# Side-chain swaps in a minibinder against Lactococcus peptidase E

This site on Lactococcus peptidase E posed a mixed chemical problem: exposed leucines and phenylalanines lay among charged and polar groups. Covering the greasy part meant approaching neighbors that give up their water reluctantly.

Target sequence: MKREKMRLILASAPEGKEKFIRQIEKWLGKSRADISVCLINEALAQSDDDCRWLLSAFSSLATTFGGKLTFANLRALSPEQLKTKMLGYDLIWCFGGYTNELLETFEKTGFSELLPKLLAGKIWVGSSAGACVLAKNYLGLLDFSISPHEKLTIFKENTYFLTDSAGLIVDNHEILLIENAV

Starting binder, 72 residues: DEEENNQAFIPLMKLIIRALKRQGFTDDPDFKEMKKAFKKFTKAVDKGENPEKYREQLIELAKRLSEALDKR

Co-folded model of the target and the binder:
Amino acid sequence: MKREKMRLILASAPEGKEKFIRQIEKWLGKSRADISVCLINEALAQSDDDCRWLLSAFSSLATTFGGKLTFANLRALSPEQLKTKMLGYDLIWCFGGYTNELLETFEKTGFSELLPKLLAGKIWVGSSAGACVLAKNYLGLLDFSISPHEKLTIFKENTYFLTDSAGLIVDNHEILLIENAV
Amino acid sequence: DEEENNQAFIPLMKLIIRALKRQGFTDDPDFKEMKKAFKKFTKAVDKGENPEKYREQLIELAKRLSEALDKR
């Protein structure tokens, strides 16, 4: 019985980080100049506090990948329309914000039911809340939890605590902890 | 698909503009240009015209304002 593959980058702030960009290029066999990105920014709609983070993250993505850049509209599209749209892009990038707001949106729109099937064939890059939402204590697609924006990178109590320079590369059952993604 | 992409871009830009106002950028020349380009972008989308040059302008202004934020 063949297991479905999962290719994830889960980090506090993966935008512009060279080790993650190189891993994406390796997975796709494509130059970043040709990689297309579908953004999920639904968690950001609730965040009033961090324009610096938002502006930096967006500008980093817009300058890193030279393929098409689009925004998923989870509230306006049916699950079938989202599937079709997302299958047309090389990777899905989910921005940060409030993890509970992101989860509520995924469940309300039906995206949470679609997501396991999408992850079998699509790279997911999760920034902060976009990483946490997949974790055991949220969607439960991972058997561990993630605590981003920490002062120290450590694994304890089934949780990856990640500094802003750290993240995980998940390739099916293999997890690689990157302590300094620059 | 292109119309949906343009409509989804609008809420992101609204958040960025609101956040820059809160950070004290109201009088910054690049921020003023960003608001002007965003108005042209939304008008082009509303009229069914190609908004791509305004999207490109908005991305470039976002890069410059991000650098300005890092320096303060």
């Amino acid at each position: 019985m063949k297991r479905e593959k999962m290719r994830l980058i889960l980090a506090s702030a993966p935008e512009g980080k060279e080790k993650f960009i190189r891993q994406i290029e390796k997975w796709l066999g494509k130059s970043r100049a040709d990689i297309s990105v579908c953004l999920i920014n639904e968690a950001l709609a609730q965040s009033d506090d961090d324009c610096r983070w938002l502006l930096s993250a967006f500008s980093s993505l817009a300058t890193t990948f030279g393929g098409k850049l689009t925004f998923a509209n989870l509230r306006a599209l049916s699950p079938e329309q989202l599937k079709t749209k997302m299958l047309g892009y090389d990777l899905i990038w989910c921005f940060g914000g409030y993890t509970n707001e992101l989860l509520e949106t995924f469940e309300k729109t039906g995206f949470s039911e679609l997501l396991p099937k999408l992850l079998a064939g699509k790279i997911w890059v999760g920034s902060s809340a976009g990483a946490c939402v997949l974790a055991k204590n949220y969607l439960g697609l991972l058997d561990f939890s993630i605590s981003p924006h920490e002062k120290l990178t450590i694994f304890k109590e089934n949780t990856y605590f990640l500094t802003d320079s750290a993240g995980l590369i998940v390739d099916n059952h293999e997890i690689l902890l990157i302590e300094n993604a620059v | 698909d292109e119309e949906e992409n343009n409509q989804a871009f609008i809420p992101l830009m609204k958040l960025i503009i609101r956040a820059l106002k809160r950070q004290g950028f109201t009088d910054d020349p690049d921020f003023k240009e960003m608001k002007k380009a965003f108005k042209k972008f939304t008008k082009a989308v509303d009229k069914g015209e190609n908004p791509e040059k305004y999207r490109e302008q908005l991305i470039e202004l976002a890069k410059r304002l991000s650098e300005a934020l890092d320096k303060r």

The binder met the site with helices 1 and 3. All structures and binding outcomes here came from computation, and none was measured. Each candidate was built on, and compared with, the best design so far, called the parent.

## L15I

Binder Leu15, in helix 1, rested against target Leu44 and Leu54. The L15I mutation was predicted to leave affinity about the same. Isoleucine reached both leucines too, so the branching seemed to matter little. The parent stayed.

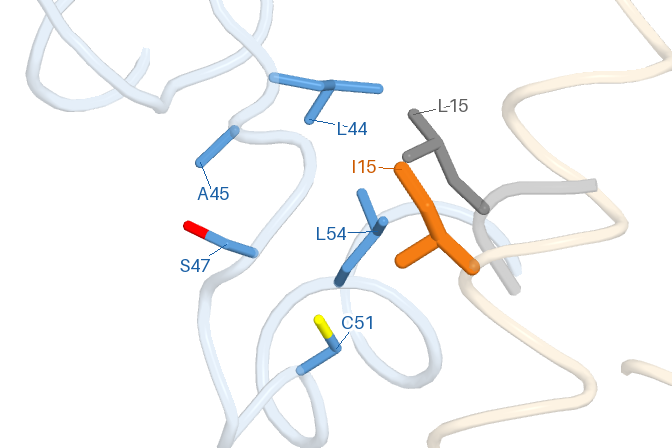
L15I near target Leu44 and Leu54, with the old side chain in gray, the new one in orange and target residues in blue. The close-ups each come from a single predicted structure, whose polar contacts are dashed; the description keeps to bonds found in a majority of the models.

## A8K

Binder Ala8, in helix 1, touched only target Phe71. Modelling A8K suggested better binding, and it became the parent. Lysine kept that contact while adding a salt bridge to target Glu42, a hydrogen bond to Asn41 and packing against Asn73. Its long stem probably let it cover the ring and still deliver a charge to the polar loop.

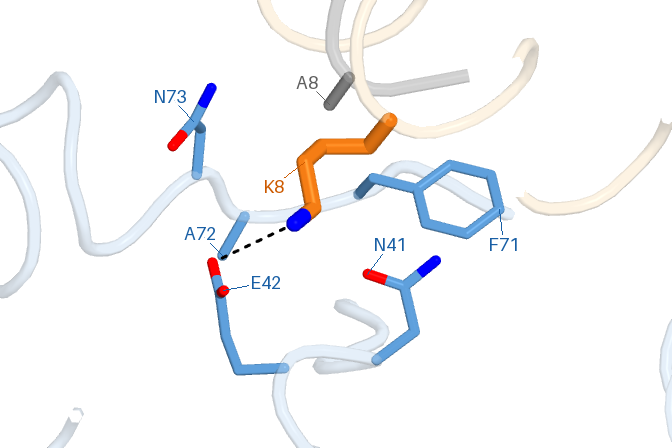
A8K with target Asn41, Glu42, Phe71 and Asn73.

## S66D

Binder Ser66, in helix 3, lay against target Leu55. Incorporating S66D raised predicted affinity greatly, and the swap was kept. Aspartate extended the contact to target Ser56 and Ser59. A small carboxylate plausibly suited those hydroxyls, though the added contacts hardly explained so large a gain.

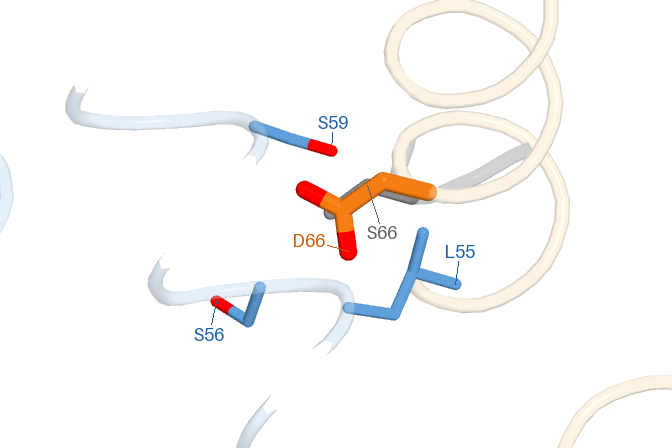
S66D with target Leu55, Ser56 and Ser59.

## D66Y

Binder Asp66 sat against target Leu55, Ser56 and Ser59. Variant D66Y had lower computed affinity than the parent and was dropped. Tyrosine kept those neighbors and hydrogen-bonded to Ser56, but binder Ile16 lost target Leu54. The ring's bulk or the missing charge may have outweighed the new bond.

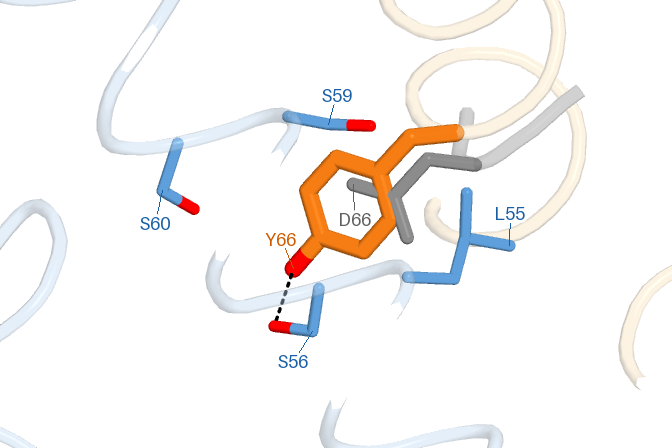
D66Y with target Leu55, Ser56 and Ser59.

## K8T

Binder Lys8 engaged target Asn41, Glu42, Phe71 and Asn73. By prediction, K8T left the binder holding far less tightly, so lysine stayed. Threonine retained only Phe71, apparently being too short to reach the polar partners and having no charge to offer Glu42.

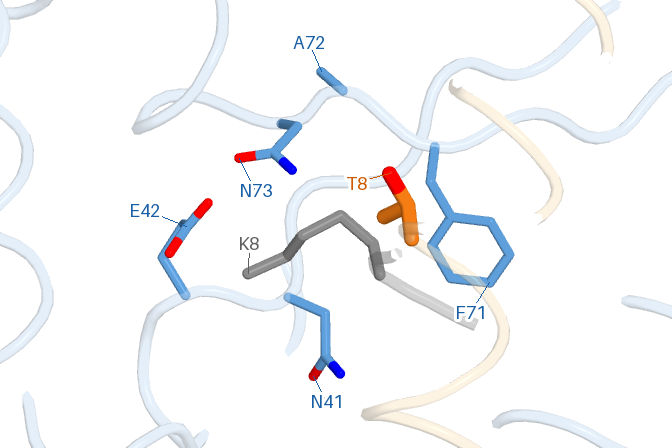
K8T with target Asn41, Glu42, Phe71 and Asn73.

## K8E

The same lysine, salt-bridged to target Glu42, was next replaced by glutamate. The expected effect on affinity was severely detrimental, and the candidate was discarded. Glutamate still touched target Phe71 and Asn73 but lost the bonds to Asn41 and Glu42. Length alone was evidently insufficient, which pointed to the positive charge.

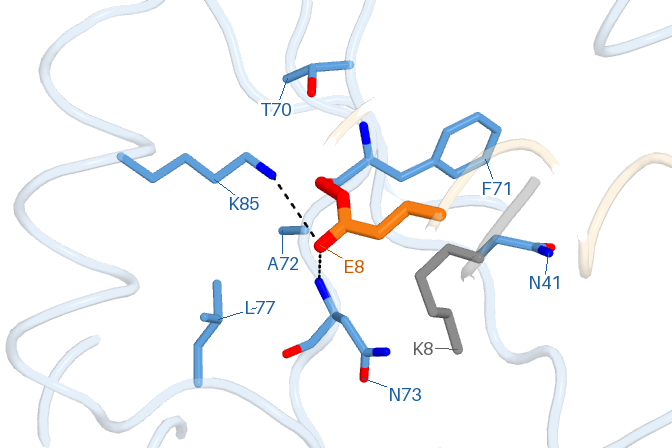
K8E with target Asn41, Phe71 and Asn73.

## N5V + F9L

In helix 1, binder Asn5 hydrogen-bonded to target Thr70 and the Phe71 backbone, while Phe9 lay against Phe58 and Phe71. The double mutation was predicted to compromise affinity badly and was not kept. No reliable binding arrangement emerged, so the cost of losing the amide could not be separated from that of losing the ring.

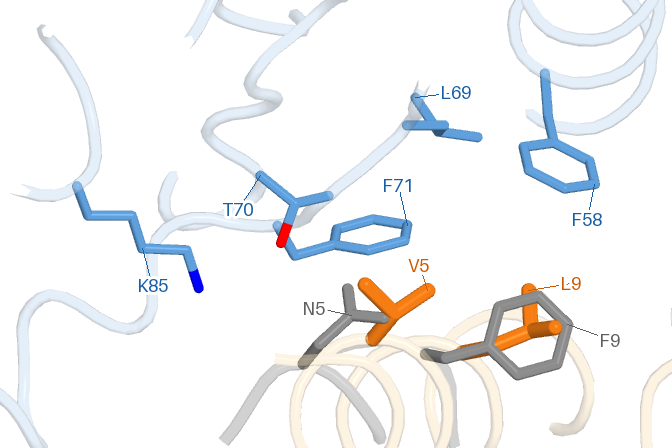
N5V + F9L with target Phe58, Thr70 and Phe71.

## A62G

Binder Ala62, in helix 3, only grazed target Leu55 and Ser59. Modelling A62G suggested poorer binding, so the parent stood. Glycine made similarly faint contact, while binder Ile16 lost target Phe58 and Lys8 lost its backbone bond to target Asn41. Glycine's flexibility may have loosened the helix.

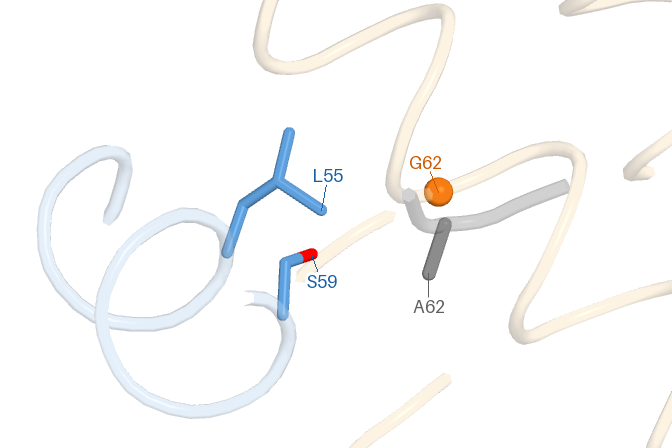
A62G with target Leu55 and Ser59.

## Q23E

Binder Gln23, at the far end of helix 1, touched and hydrogen-bonded to target Arg52. Incorporating Q23E boosted predicted affinity, giving a new parent. Glutamate formed a salt bridge with that arginine, probably benefiting from a complementary charge on nearly the same shape.

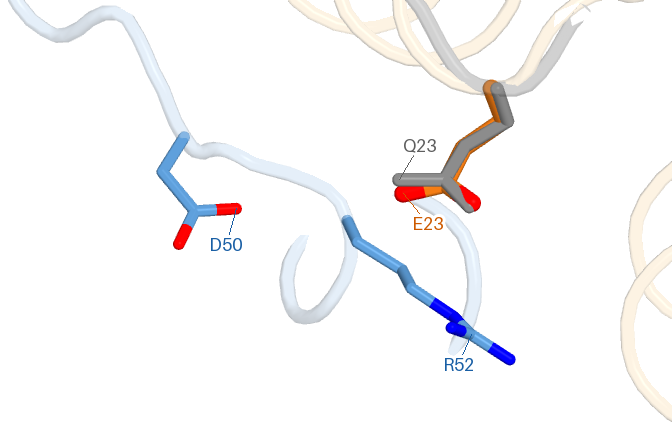
Q23E with target Asp50 and Arg52.

## L12F + A62I

Binder Leu12, in helix 1, contacted target Leu54, Phe58, Phe71 and Phe95, while binder Ala62 made a backbone hydrogen bond to target Ser59. Variant L12F + A62I had higher computed affinity, and both swaps were carried forward. Phenylalanine kept all those partners except Phe95, and isoleucine settled against Phe58 and Ser59. Binder Arg18 also gained bonds to the target's loop backbone. Fuller coverage of the hydrophobic patch was a likely reason, but neither swap could be credited alone.

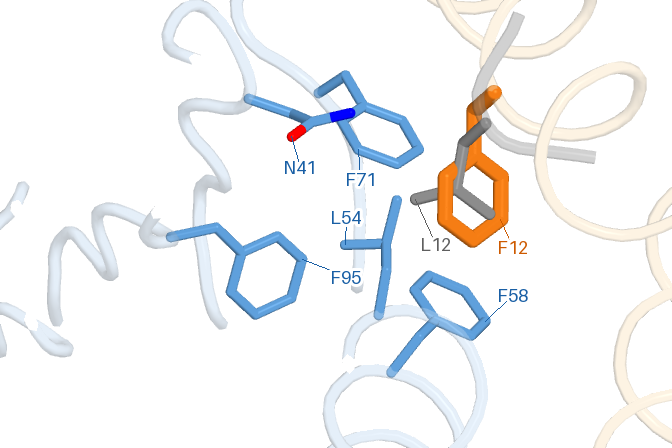
L12F with target Leu54, Phe58, Phe71 and Phe95.

## F12V + R18H

Binder Phe12 covered target Leu54, Phe58 and Phe71. Arg18, further along helix 1, touched target Asp48 and bonded to the backbone of Ser47 and Asp49. The model indicated that this pair left the binder less tightly bound, and it was dropped. Valine no longer reached Phe58, and histidine found no lasting partner. Either shortening could have been responsible.

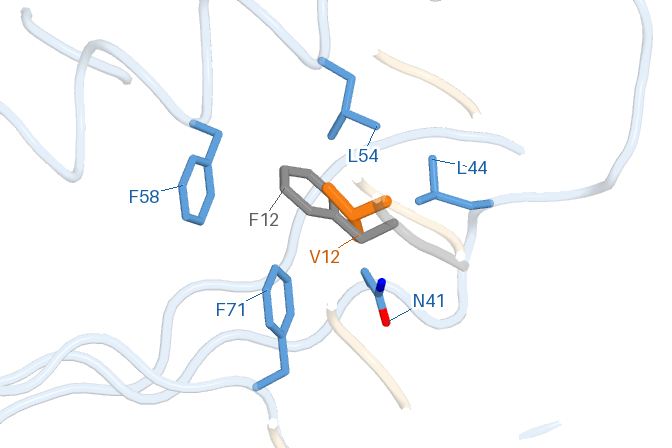
F12V with target Leu54, Phe58 and Phe71.

## R55L

Binder Arg55, in helix 3, hydrogen-bonded to the backbone of target Leu69. The expected effect of R55L on affinity was detrimental, so arginine stayed. Leucine made no stable target contact, presumably because this strand called for a long hydrogen-bond donor.

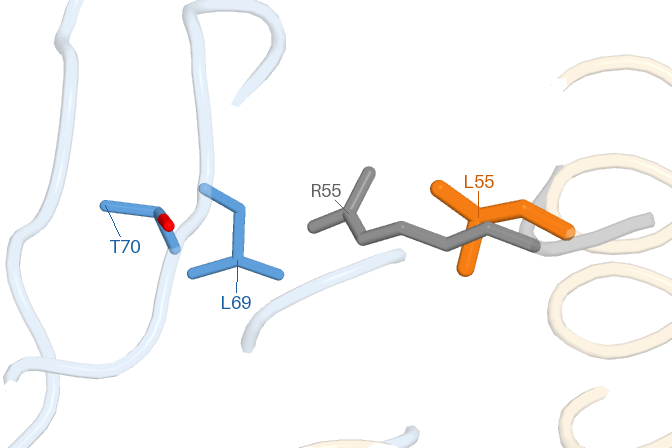
R55L with target Leu69 and Thr70.

## A19W

Binder Ala19, in helix 1, sat against target Cys51. The A19W mutation was predicted to make little difference to affinity and was not adopted. Tryptophan spread over target Asp50, Cys51, Arg52 and Leu55 and hydrogen-bonded to Asp50. Binder Arg18 meanwhile lost its hold on the target loop, so gains and losses may have cancelled.

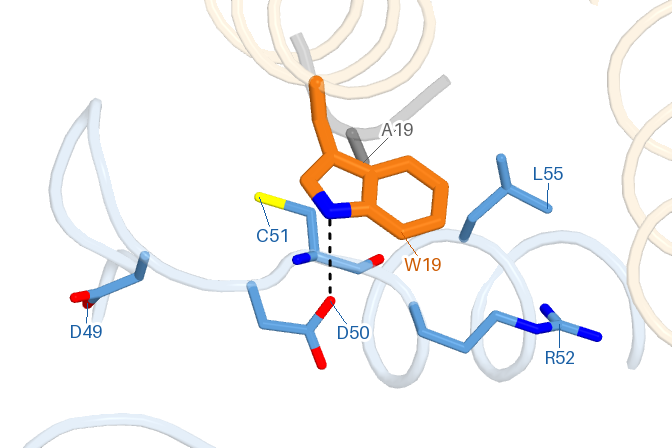
A19W with target Asp50, Cys51, Arg52 and Leu55.

## K63V

Binder Lys63, in helix 3, lay against target Ala62 and Thr63. Modelling K63V suggested essentially unchanged binding, and the parent remained. Valine touched only Thr63, implying that the lysine's charge and reach contributed little here.

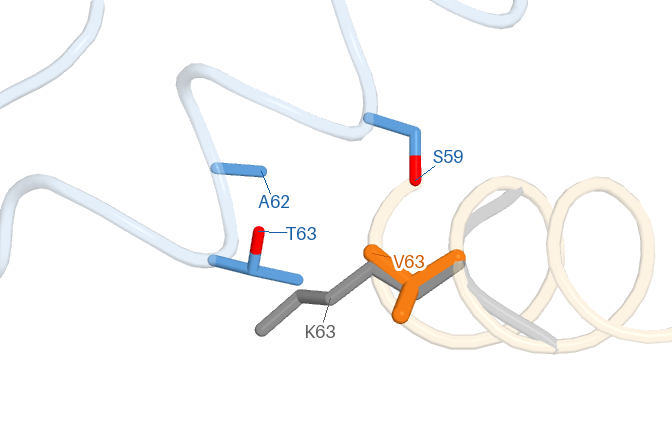
K63V with target Ser59, Ala62 and Thr63.

## F12W

Binder Phe12 occupied the patch formed by target Leu54, Phe58 and Phe71. Incorporating F12W sharply reduced predicted affinity, so phenylalanine stayed. Tryptophan touched the same residues, but binder Arg18 lost target Asp48 and Asp49, and Ala19 lost target Cys51. The larger ring may have propped helix 1 away from the loop.

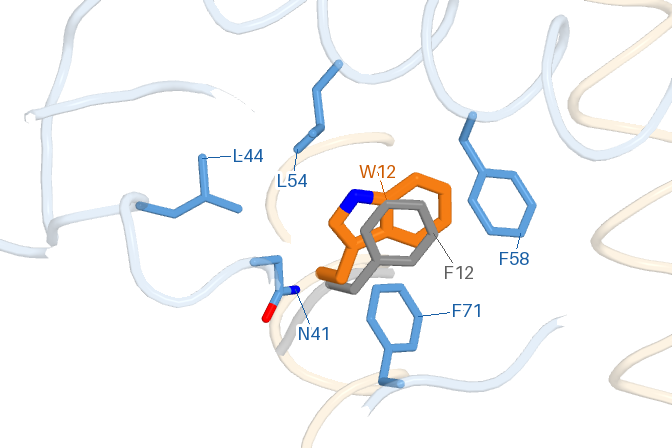
F12W with target Leu54, Phe58 and Phe71.

## E4S + K63W

Binder Glu4, early in helix 1, bonded to target Asn73, touched Leu77 and formed a salt bridge with Lys85. Binder Lys63 rested on target Ala62 and Thr63. Variant E4S + K63W had far lower computed affinity and was set aside. Serine kept Leu77 and a backbone bond to Asn73 but lost Lys85, while tryptophan touched only Thr63. The tolerance of valine at position 63 made the lost salt bridge a suspect, but tryptophan's bulk could also have hurt.

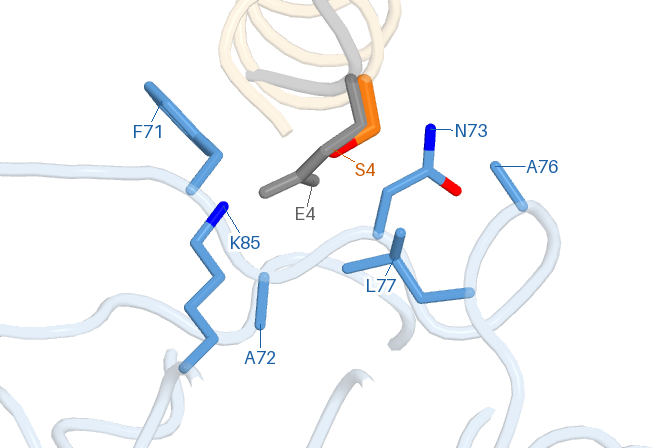
E4S with target Asn73, Leu77 and Lys85.

## L20Y

Binder Leu20, in helix 1, contacted target Leu55. In the prediction, L20Y left the binder attached much less tightly, and it was discarded. Tyrosine still met Leu55, but binder Leu15 lost target Cys51 and Arg18 lost its backbone bonds to the target loop. The bigger, more polar side chain perhaps shifted the helix.

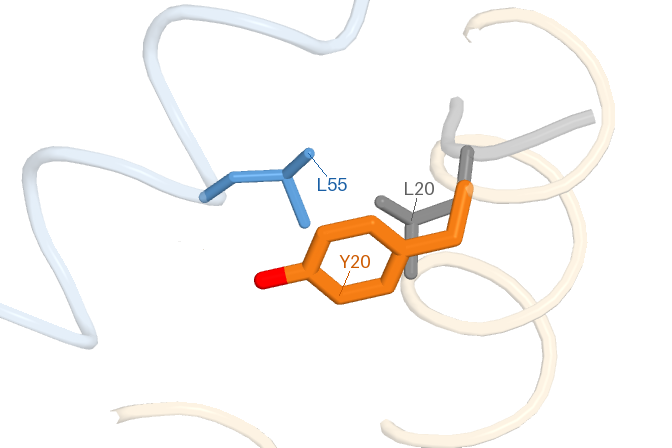
L20Y with target Leu55.

## D70S

Binder Asp70, near the end of helix 3, formed a salt bridge with target Arg52. No real effect on affinity was expected from D70S, and the parent was retained. Serine had no steady partner, and binder Asp66 also lost its bridge to Arg52 while gaining a hydrogen bond to target Ser56. Those bridges may have added little, or been compensated.

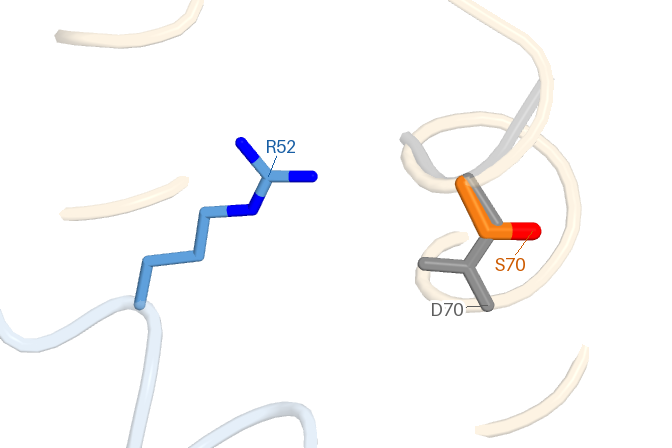
D70S with target Arg52.

## The final design

The best design carried A8K + L12F + Q23E + A62I + S66D. It was predicted to bind far better than the start, with a confidently modelled interface.

Final sequence: DEEENNQKFIPFMKLIIRALKREGFTDDPDFKEMKKAFKKFTKAVDKGENPEKYREQLIELIKRLDEALDKR

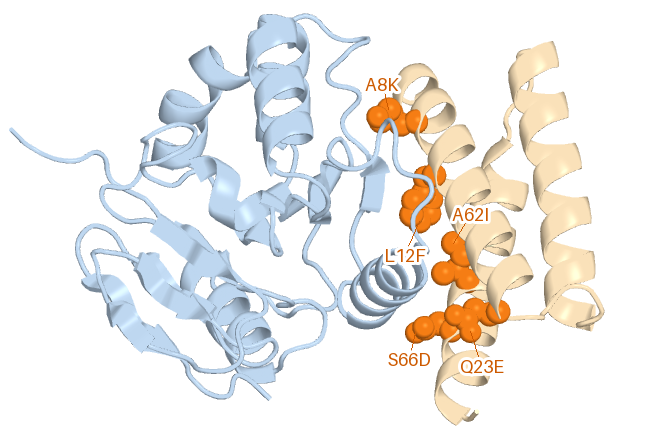
The final complex, with the target in pale blue, the binder in pale orange and the side chains that differ from the start as orange spheres.

## What this target wanted

The predictions favored hydrophobic side chains of moderate size over target Leu54, Leu55, Phe58 and Phe71. Binder Phe9, Phe12, Ile16, Leu20 and Ile62 supplied them, with Phe12 and Ile62 supported only as a pair.

Around that patch, they favored lysine at binder position 8 for target Glu42, aspartate at 66 beside target Ser56 and Ser59, and arginine at 55 for the target's strand backbone. Glutamate at 23 was preferred near target Arg52, although the final model showed packing there instead of a salt bridge, with the like-charged Asp50 close by. Binder Glu4, Asn5, Phe9 and Arg18 looked worth keeping, but were changed only in double swaps.

Binder positions 15, 19, 63 and 70 each tolerated a replacement without predicted gain. The swaps to avoid were tryptophan at 12, tyrosine at 20 or 66, glycine at 62, leucine at 55, and threonine or glutamate at 8.